A phenylalanine on one of the target's strands was the most distinctive residue of this site, a large aromatic ring among glycines, threonines and asparagines. The target was a BACON domain-containing protein from Sphingobacteriaceae, possibly just one domain of it, and the binder was a helical miniprotein of 72 residues. All structures and binding effects described here came from a prediction model, and none was measured at the bench.

Target sequence: MKKKINPIITFVIVISLLSCKKQNIPLTPVQSDTFSATIEDKLVIFPATKNTASINIIAGTNGWSLTQNTGNSWLVADKNFGAGDYKLRVTLNANATGAQRTTVLRLVSTNSNLPAVLLNITQDK

Starting binder: SEEEMLRIALRSARFLRKQGYTSEDAYNIIWNMLAKMVEDMPQKEAQRIFKKLMQEVKEELKRLEQLEKANQ

Here is the predicted structure of the unmutated complex.
């Protein structure tokens, strides 16, 4: 009566159905051919206090990853990779350096044909 | 566990290749699967595991492609 479906097989079957519509042609995945990421906040320069920013990632059926310029830890993202569309939260530490500072966020789709998106985040002194 | 996630990822790679998915598409599918599997972990641990596992998947897909060509 009760059959235990192998979770690995179930997992793969579900993912396959999400990635491909039933067709009578060779299996070809439906990767999104667009990728965008935008800063939701309207601020050109963020205040020097500790605060957060939101980034809307539109990856469709693709995954994405985030990298920052090296040597900077004053901006921390809640995730550095993900799947599909995502509202990414980043936290800016308070700026006690006495100077305005900028970092560049690089977001990349798993579709290697799509260009990276570069976002500049600037925090006041 | 990390070992279980690796086993699942590699079995998925083999399964998807057998079903006719390209390595590029299998990679994308497994990326999305693993990203969901680690979403509730602390960020630093999740990133370490995810990066390691996706490298292993990439290597396995290469190995499977080479085996398929050798058997043709």
């Amino acid at each position: 009566m009760k059959k235990k479906i192998n979770p690995i097989i179930t997992f793969v079957i579900v993912i396959s159905l999400l990635s491909c519509k039933k067709q009578n042609i060779p299996l070809t995945p439906v990767q999104s051919d667009t990728f965008s990421a935008t800063i939701e906040d309207k601020l050109v320069i963020f205040p020097a206090t500790k605060n957060t920013a939101s980034i809307n990632i539109i990856a469709g059926t693709n995954g994405w990853s985030l990298t920052q310029n090296t040597g900077n830890s004053w901006l921390v993202a809640d995730k550095n990779f993900g799947a599909g569309d995502y509202k990414l939260r980043v936290t800016l530490n308070a700026n006690a350096t006495g100077a305005q500072r900028t970092t560049v966020l690089r977001l990349v789709s798993t579709n290697s044909n799509l260009p990276a998106v570069l976002l500049n985040i600037t925090q006041d002194k | 566990s990390e070992e279980e996630m690796l086993r699942i990822a590699l079995r998925s790679a083999r399964f998807l290749r057998k079903q006719g998915y390209t390595s590029e598409d299998a990679y994308n599918i497994i990326w999305n699967m693993l990203a969901k599997m680690v979403e509730d972990m602390p960020q630093k641990e999740a990133q370490r595991i995810f990066k390691k596992l996706m490298q292993e998947v990439k290597e396995e897909l290469k190995r499977l492609e080479q085996l398929e060509k050798a058997n043709q």

That phenylalanine, target F81, lay against binder A35 and V38 from helix 2, and Q47 and F50 from helix 3. Nearby, binder W31 covered target G63, W64, S65 and T110, while binder N28 and N32 hydrogen bonded to the target's backbone. Each design below was made from the running best, initially this starting binder, and compared with it.

The first design changed W to L at position 31, in helix 2, and was predicted to destabilize the complex severely. Besides its broad packing, the tryptophan had made a hydrogen bond to the backbone of target G82. With leucine, the binder could not be placed reliably. Glycines leave backbone exposed, which probably suited a flat indole with an NH donor, and leucine has neither feature.

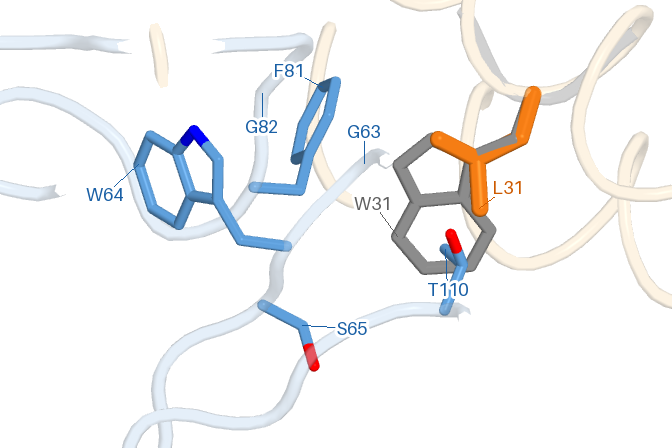
W to L at position 31, overlaid on the earlier pose, with the old side chain in gray, the new one in orange, and target G63, W64, S65, F81, G82 and T110 in blue. The close-ups each come from a single predicted structure, whose polar contacts are dashed; the discussion ignores those that don't recur across predictions.

Next door, N to L at position 32 made predicted binding weaker. The asparagine had hydrogen bonded to the backbone of target T61 and G63 and rested against A83, whereas the variant had no dependable pose. Leucine is similar in size but cannot form those bonds, suggesting that the amide mattered.

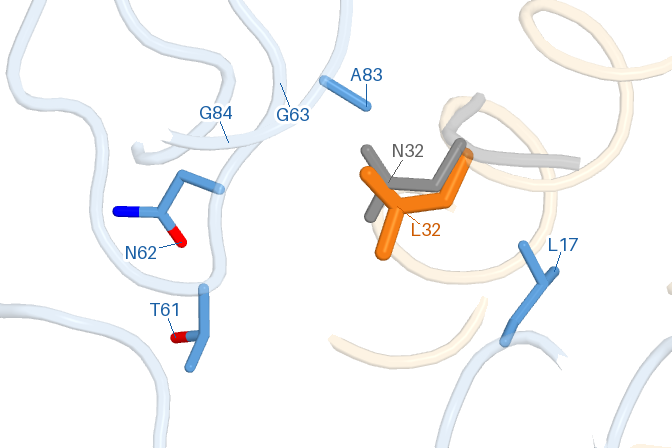
N to L at position 32, with target L17, T61, N62, G63, A83 and G84.

Two helix 2 mutations came together, M to L at position 33 and E to I at position 39, and were computed to be highly unfavorable. M33 had lacked a consistent target contact, and E39 had only grazed target K79. The variant's placement was uncertain, and such sparse contacts neither explained the loss nor singled out one mutation.

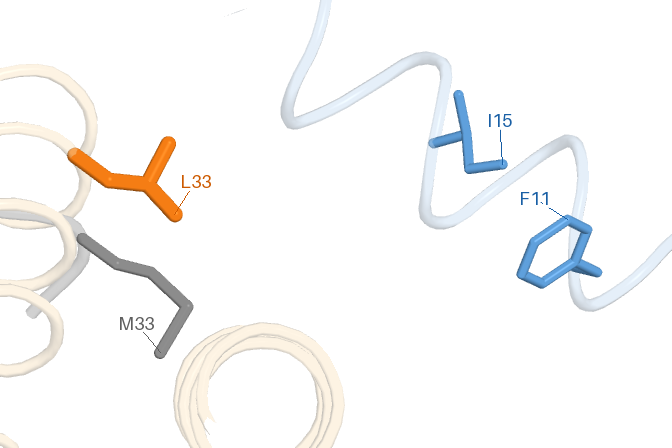
M to L at position 33, with target F11 and I15.

With W to N at position 31, predicted affinity fell sharply. No trustworthy pose replaced the tryptophan's fit over target G63, W64, S65 and T110. Asparagine can donate a hydrogen bond and leucine is hydrophobic, yet neither substituted well, so the large ring itself was probably needed.

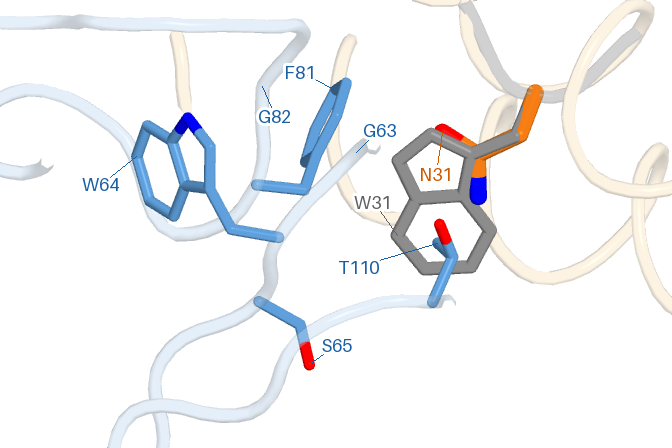
W to N at position 31, overlaid on the earlier pose, with target G63, W64, S65, F81, G82 and T110.

A turn earlier in helix 2, N to S at position 28 was predicted to be very damaging. N28 had hydrogen bonded to target T110 and the backbone of T61, and the serine variant could not be docked with confidence. Although also polar, serine was likely too short to bridge those partners.

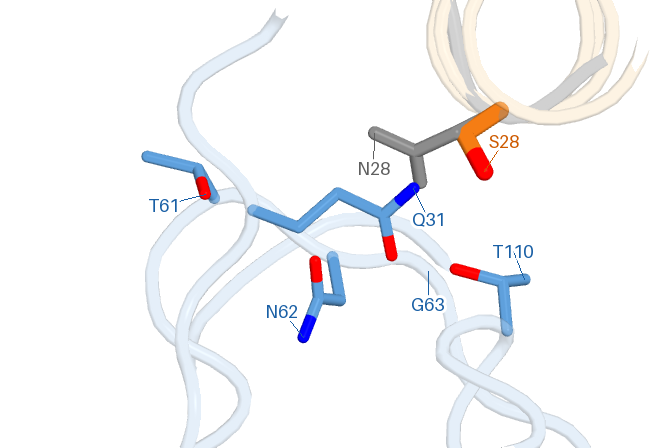
N to S at position 28, overlaid on the earlier pose, with target Q31, T61, N62, G63 and T110.

In helix 3, Q to L at position 43 was computed to be unfavorable. The glutamine had lain against target D78 and hydrogen bonded to the backbone of A77, while leucine left the binding mode unresolved. A purely hydrocarbon side chain may have been a poor match for this charged loop.

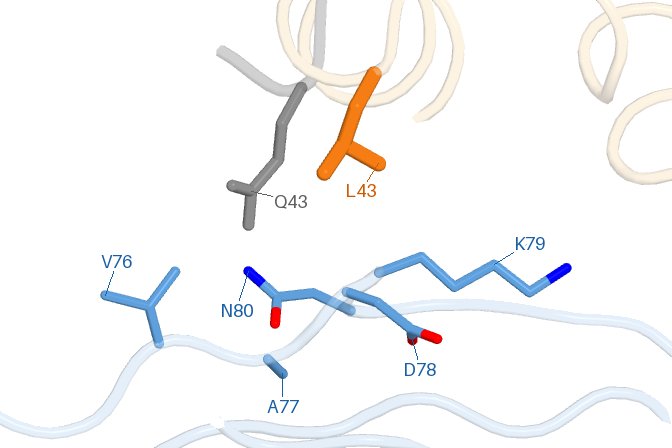
Q to L at position 43, with target V76, A77, D78, K79 and N80.

Farther along that helix, F to I at position 50 gave much weaker predicted binding. The binder's phenylalanine had met target F81 ring to ring, and no reliable arrangement emerged without it. Isoleucine kept the hydrophobic character, but its branched shape probably could not stand in for a flat face.

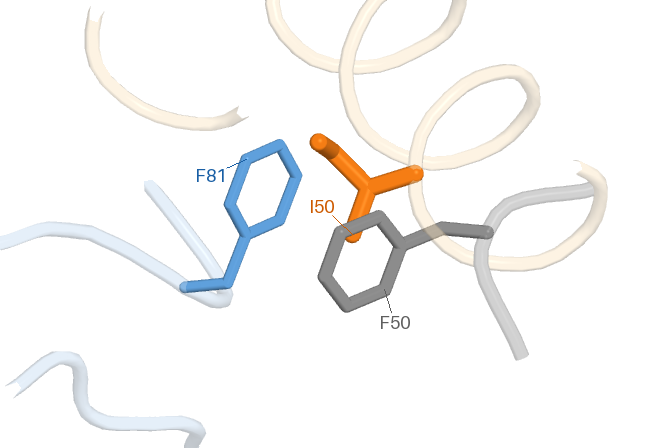
F to I at position 50, with target F81.

G to L at position 20, in the loop before helix 2, was predicted to be tolerated, with about the same outcome as the running best. The pose moved, but neither residue held a lasting contact with the target, so the added side chain apparently had little to offer. The starting binder remained the running best.

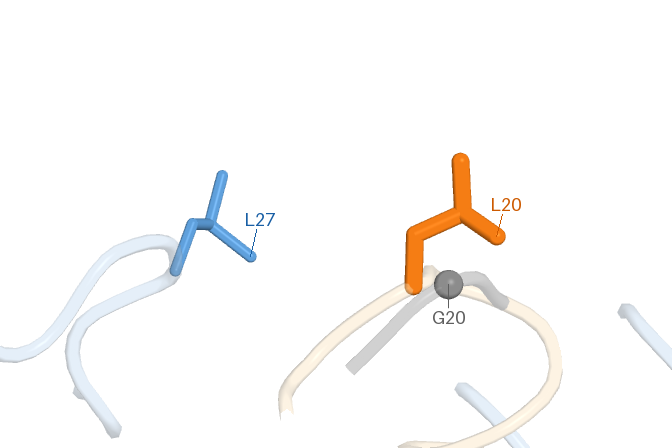
G to L at position 20, with target L27.

Predicted affinity rose with F to H at position 50, and this design became the running best. Histidine lay against target F81, as phenylalanine had. Elsewhere, binder N28 gained packing with target Q31, and binder Q43 with target K79, while hydrogen bonds from binder E24 to target S112 and from binder Q43 to the target's A77 backbone disappeared. Unlike isoleucine, histidine kept a flat ring, and a smaller, more polar one may have fitted this spot better.

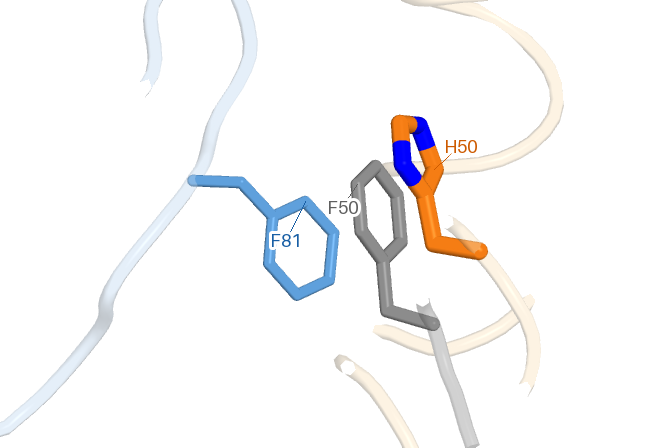
F to H at position 50, with target F81.

On that background, Y to F at position 21 left predicted binding essentially unchanged and was not kept. Both versions of this loop residue leaned on target L27, suggesting that the hydroxyl was dispensable at this stage. The binder shifted, losing contacts between its N28 and target Q31 and between its A35 and target G82, at no evident cost.

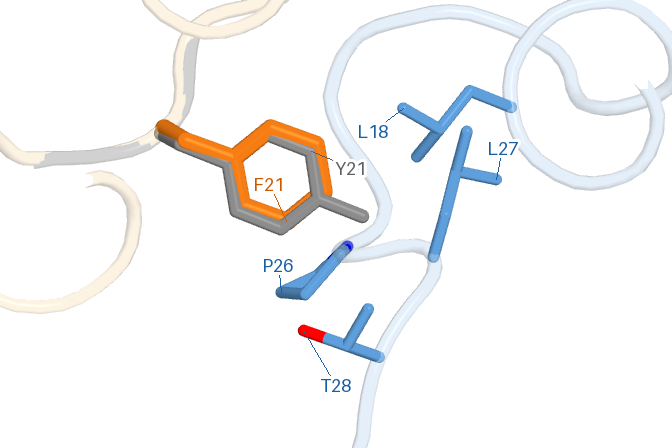
Y to F at position 21, with target L18, P26, L27 and T28.

Q to Y at position 43 was predicted to destabilize the complex greatly. Tyrosine retained the contact with target K79 and added hydrogen bonds to the side chain and backbone of N80. Binder Y27 and M33 also reached target T110 and F11, respectively, although binder A35 parted from target G82. These mostly added contacts did not explain the result, a reminder that a busier interface need not be a better one.

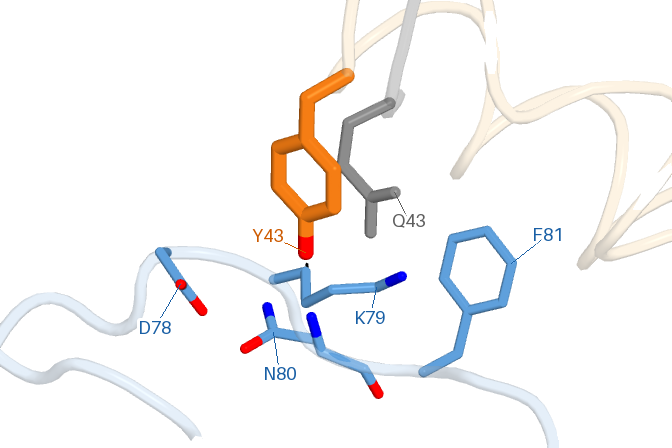
Q to Y at position 43, with target D78, K79, N80 and F81.

In the loop between helices 2 and 3, D to L at position 40 was predicted to be advantageous, and it joined H50 in the running best. Neither aspartate nor leucine engaged the target consistently, and the only contact change was that binder A35 no longer touched target G82. The benefit might have come from the binder's own loop shape or charge, but the interface gave no explanation.

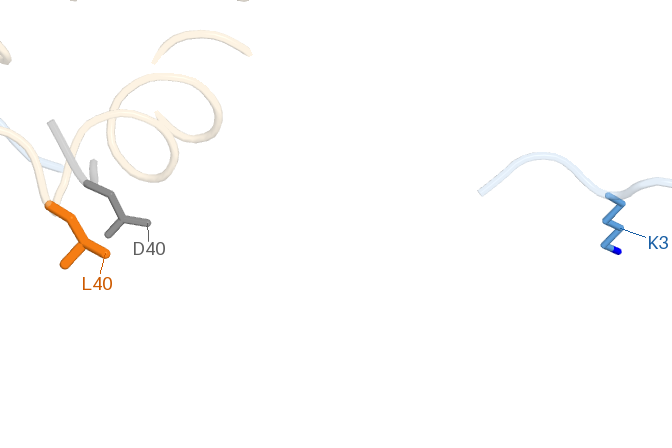
D to L at position 40, with target K3.

Combining W to H at position 31 with H to L at position 50 made predicted binding far weaker. In an altered pose, binder H31 still touched target G63 and T110 but lost W64, S65 and the hydrogen bond to the G82 backbone. Binder L50 stayed against target F81, and binder D25 gained a hydrogen bond to the backbone of target Q31. The reduced coverage at 31 fitted the earlier results, though losing the ring at 50 could also have contributed.

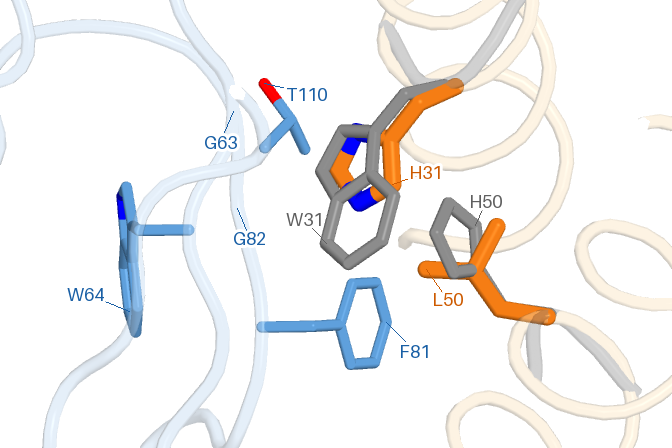
W to H at position 31 and H to L at position 50, with the old binder overlaid on the new pose beside target G63, W64, F81, G82 and T110.

Another pair, E to M at position 4 in helix 1 and E to D at position 24 in helix 2, was computed to be favorable, and both mutations were carried forward. Position 4 had no persistent target contact before or after. Binder E24 had used its backbone to hydrogen bond with target Q31, whereas D24 only brushed that residue as the binder repositioned. The contacts did not account for the gain, and neither mutation could be credited alone.

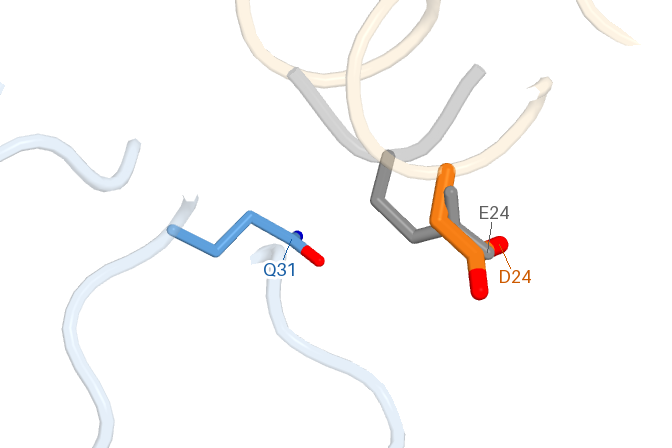
E to D at position 24, with target Q31.

Predicted affinity fell with D to N at position 24. Aspartate had skimmed target Q31, and asparagine made similarly faint contact with Q31 and S112. As the pose changed, binder I29 met target P29 and binder D25 left target V30. Because the two side chains are nearly the same shape, the negative charge may have been useful, though no salt bridge to the target appeared.

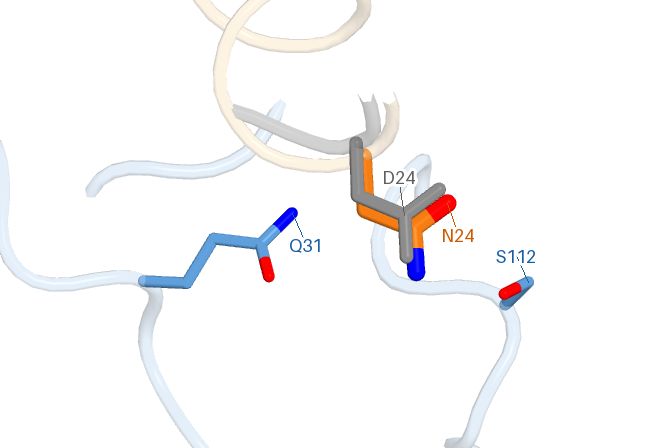
D to N at position 24, with target Q31 and S112.

F to Y at position 15, in helix 1, together with Y to L at position 21, was predicted to be damaging. Y15 reached target I15, where F15 had had no regular partner. However, Y21 had been hydrogen bonding to the backbone of target L27 in the running best, and L21 held no stable contact. The binder also moved, separating its D25 from target V30. Since phenylalanine had been tolerated at 21, losing the ring was a plausible cause, but the two mutations were not tested separately.

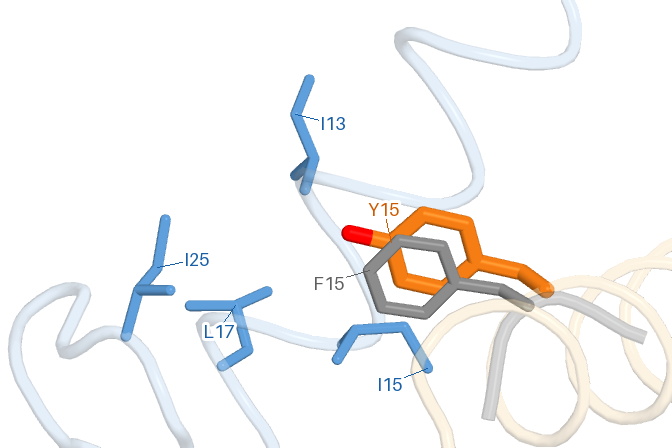
F to Y at position 15, with target I13, I15, L17 and I25.

H to F at position 50 restored the starting residue and was computed to be unfavorable. Either ring sat against target F81, but phenylalanine came with a displaced pose. Binder Q43 gained a hydrogen bond to the backbone of target D78, while binder N32 lost its bond to the backbone of target G63 and binder A46 drew away from F81. Histidine had now been preferred in two backgrounds, perhaps because it let the surrounding interface settle better.

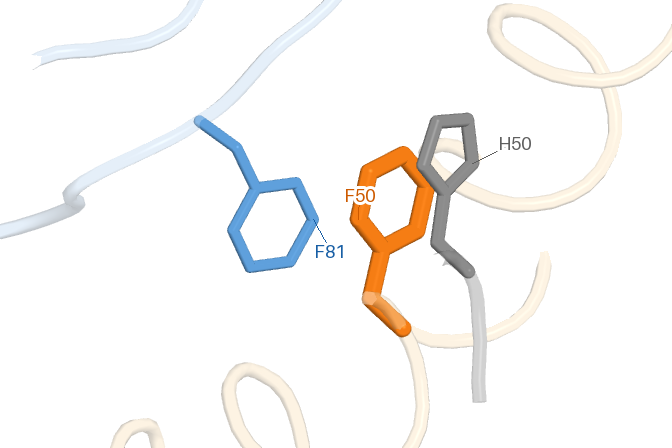
H to F at position 50, with target F81.

The best design overall carried E to M at position 4, E to D at position 24, D to L at position 40 and F to H at position 50. Its predicted binding was much stronger than the starting binder's, and its interface was modelled with confidence.

Best design: SEEMMLRIALRSARFLRKQGYTSDDAYNIIWNMLAKMVELMPQKEAQRIHKKLMQEVKEELKRLEQLEKANQ

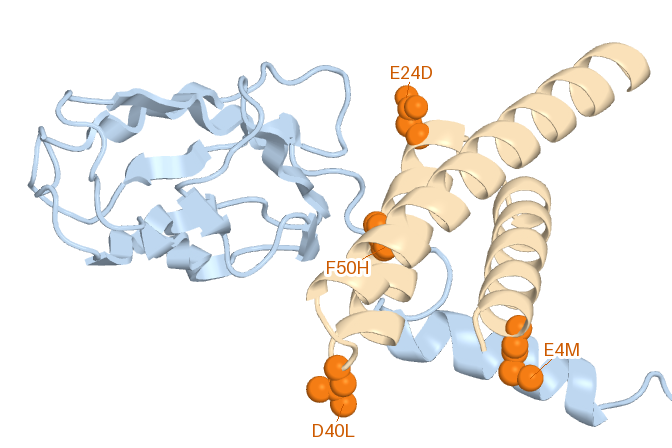
The whole final complex, with the target in pale blue, the binder in pale orange and the side chains that differ from the start as orange spheres.

Against this target, the predictions favored a helix presenting a broad aromatic ring between two amides. Binder W31 covered the patch around target G63 and bonded to the backbone of G82. Binder N28 and N32 both bonded to the backbone of target T61 and G63, with N28 also reaching target T110. Around target F81, the favored arrangement was a cradle of binder A35, V38, A46, Q47 and H50, with Q47 also bonding to target N80. Only position 50 of that cradle was varied, and there histidine ranked above phenylalanine, with isoleucine far behind.

Toward the edges of the binder's interface, the predictions favored a flexible, polar glutamine at 43, aspartate over asparagine at 24, and probably an aromatic ring at 21. They also preferred leucine to aspartate at 40, without a clear target partner. The changes they argued against were shrinking W31, giving up the amides at 28 or 32, putting leucine or tyrosine at 43, and replacing the ring at 50 with a branched aliphatic side chain.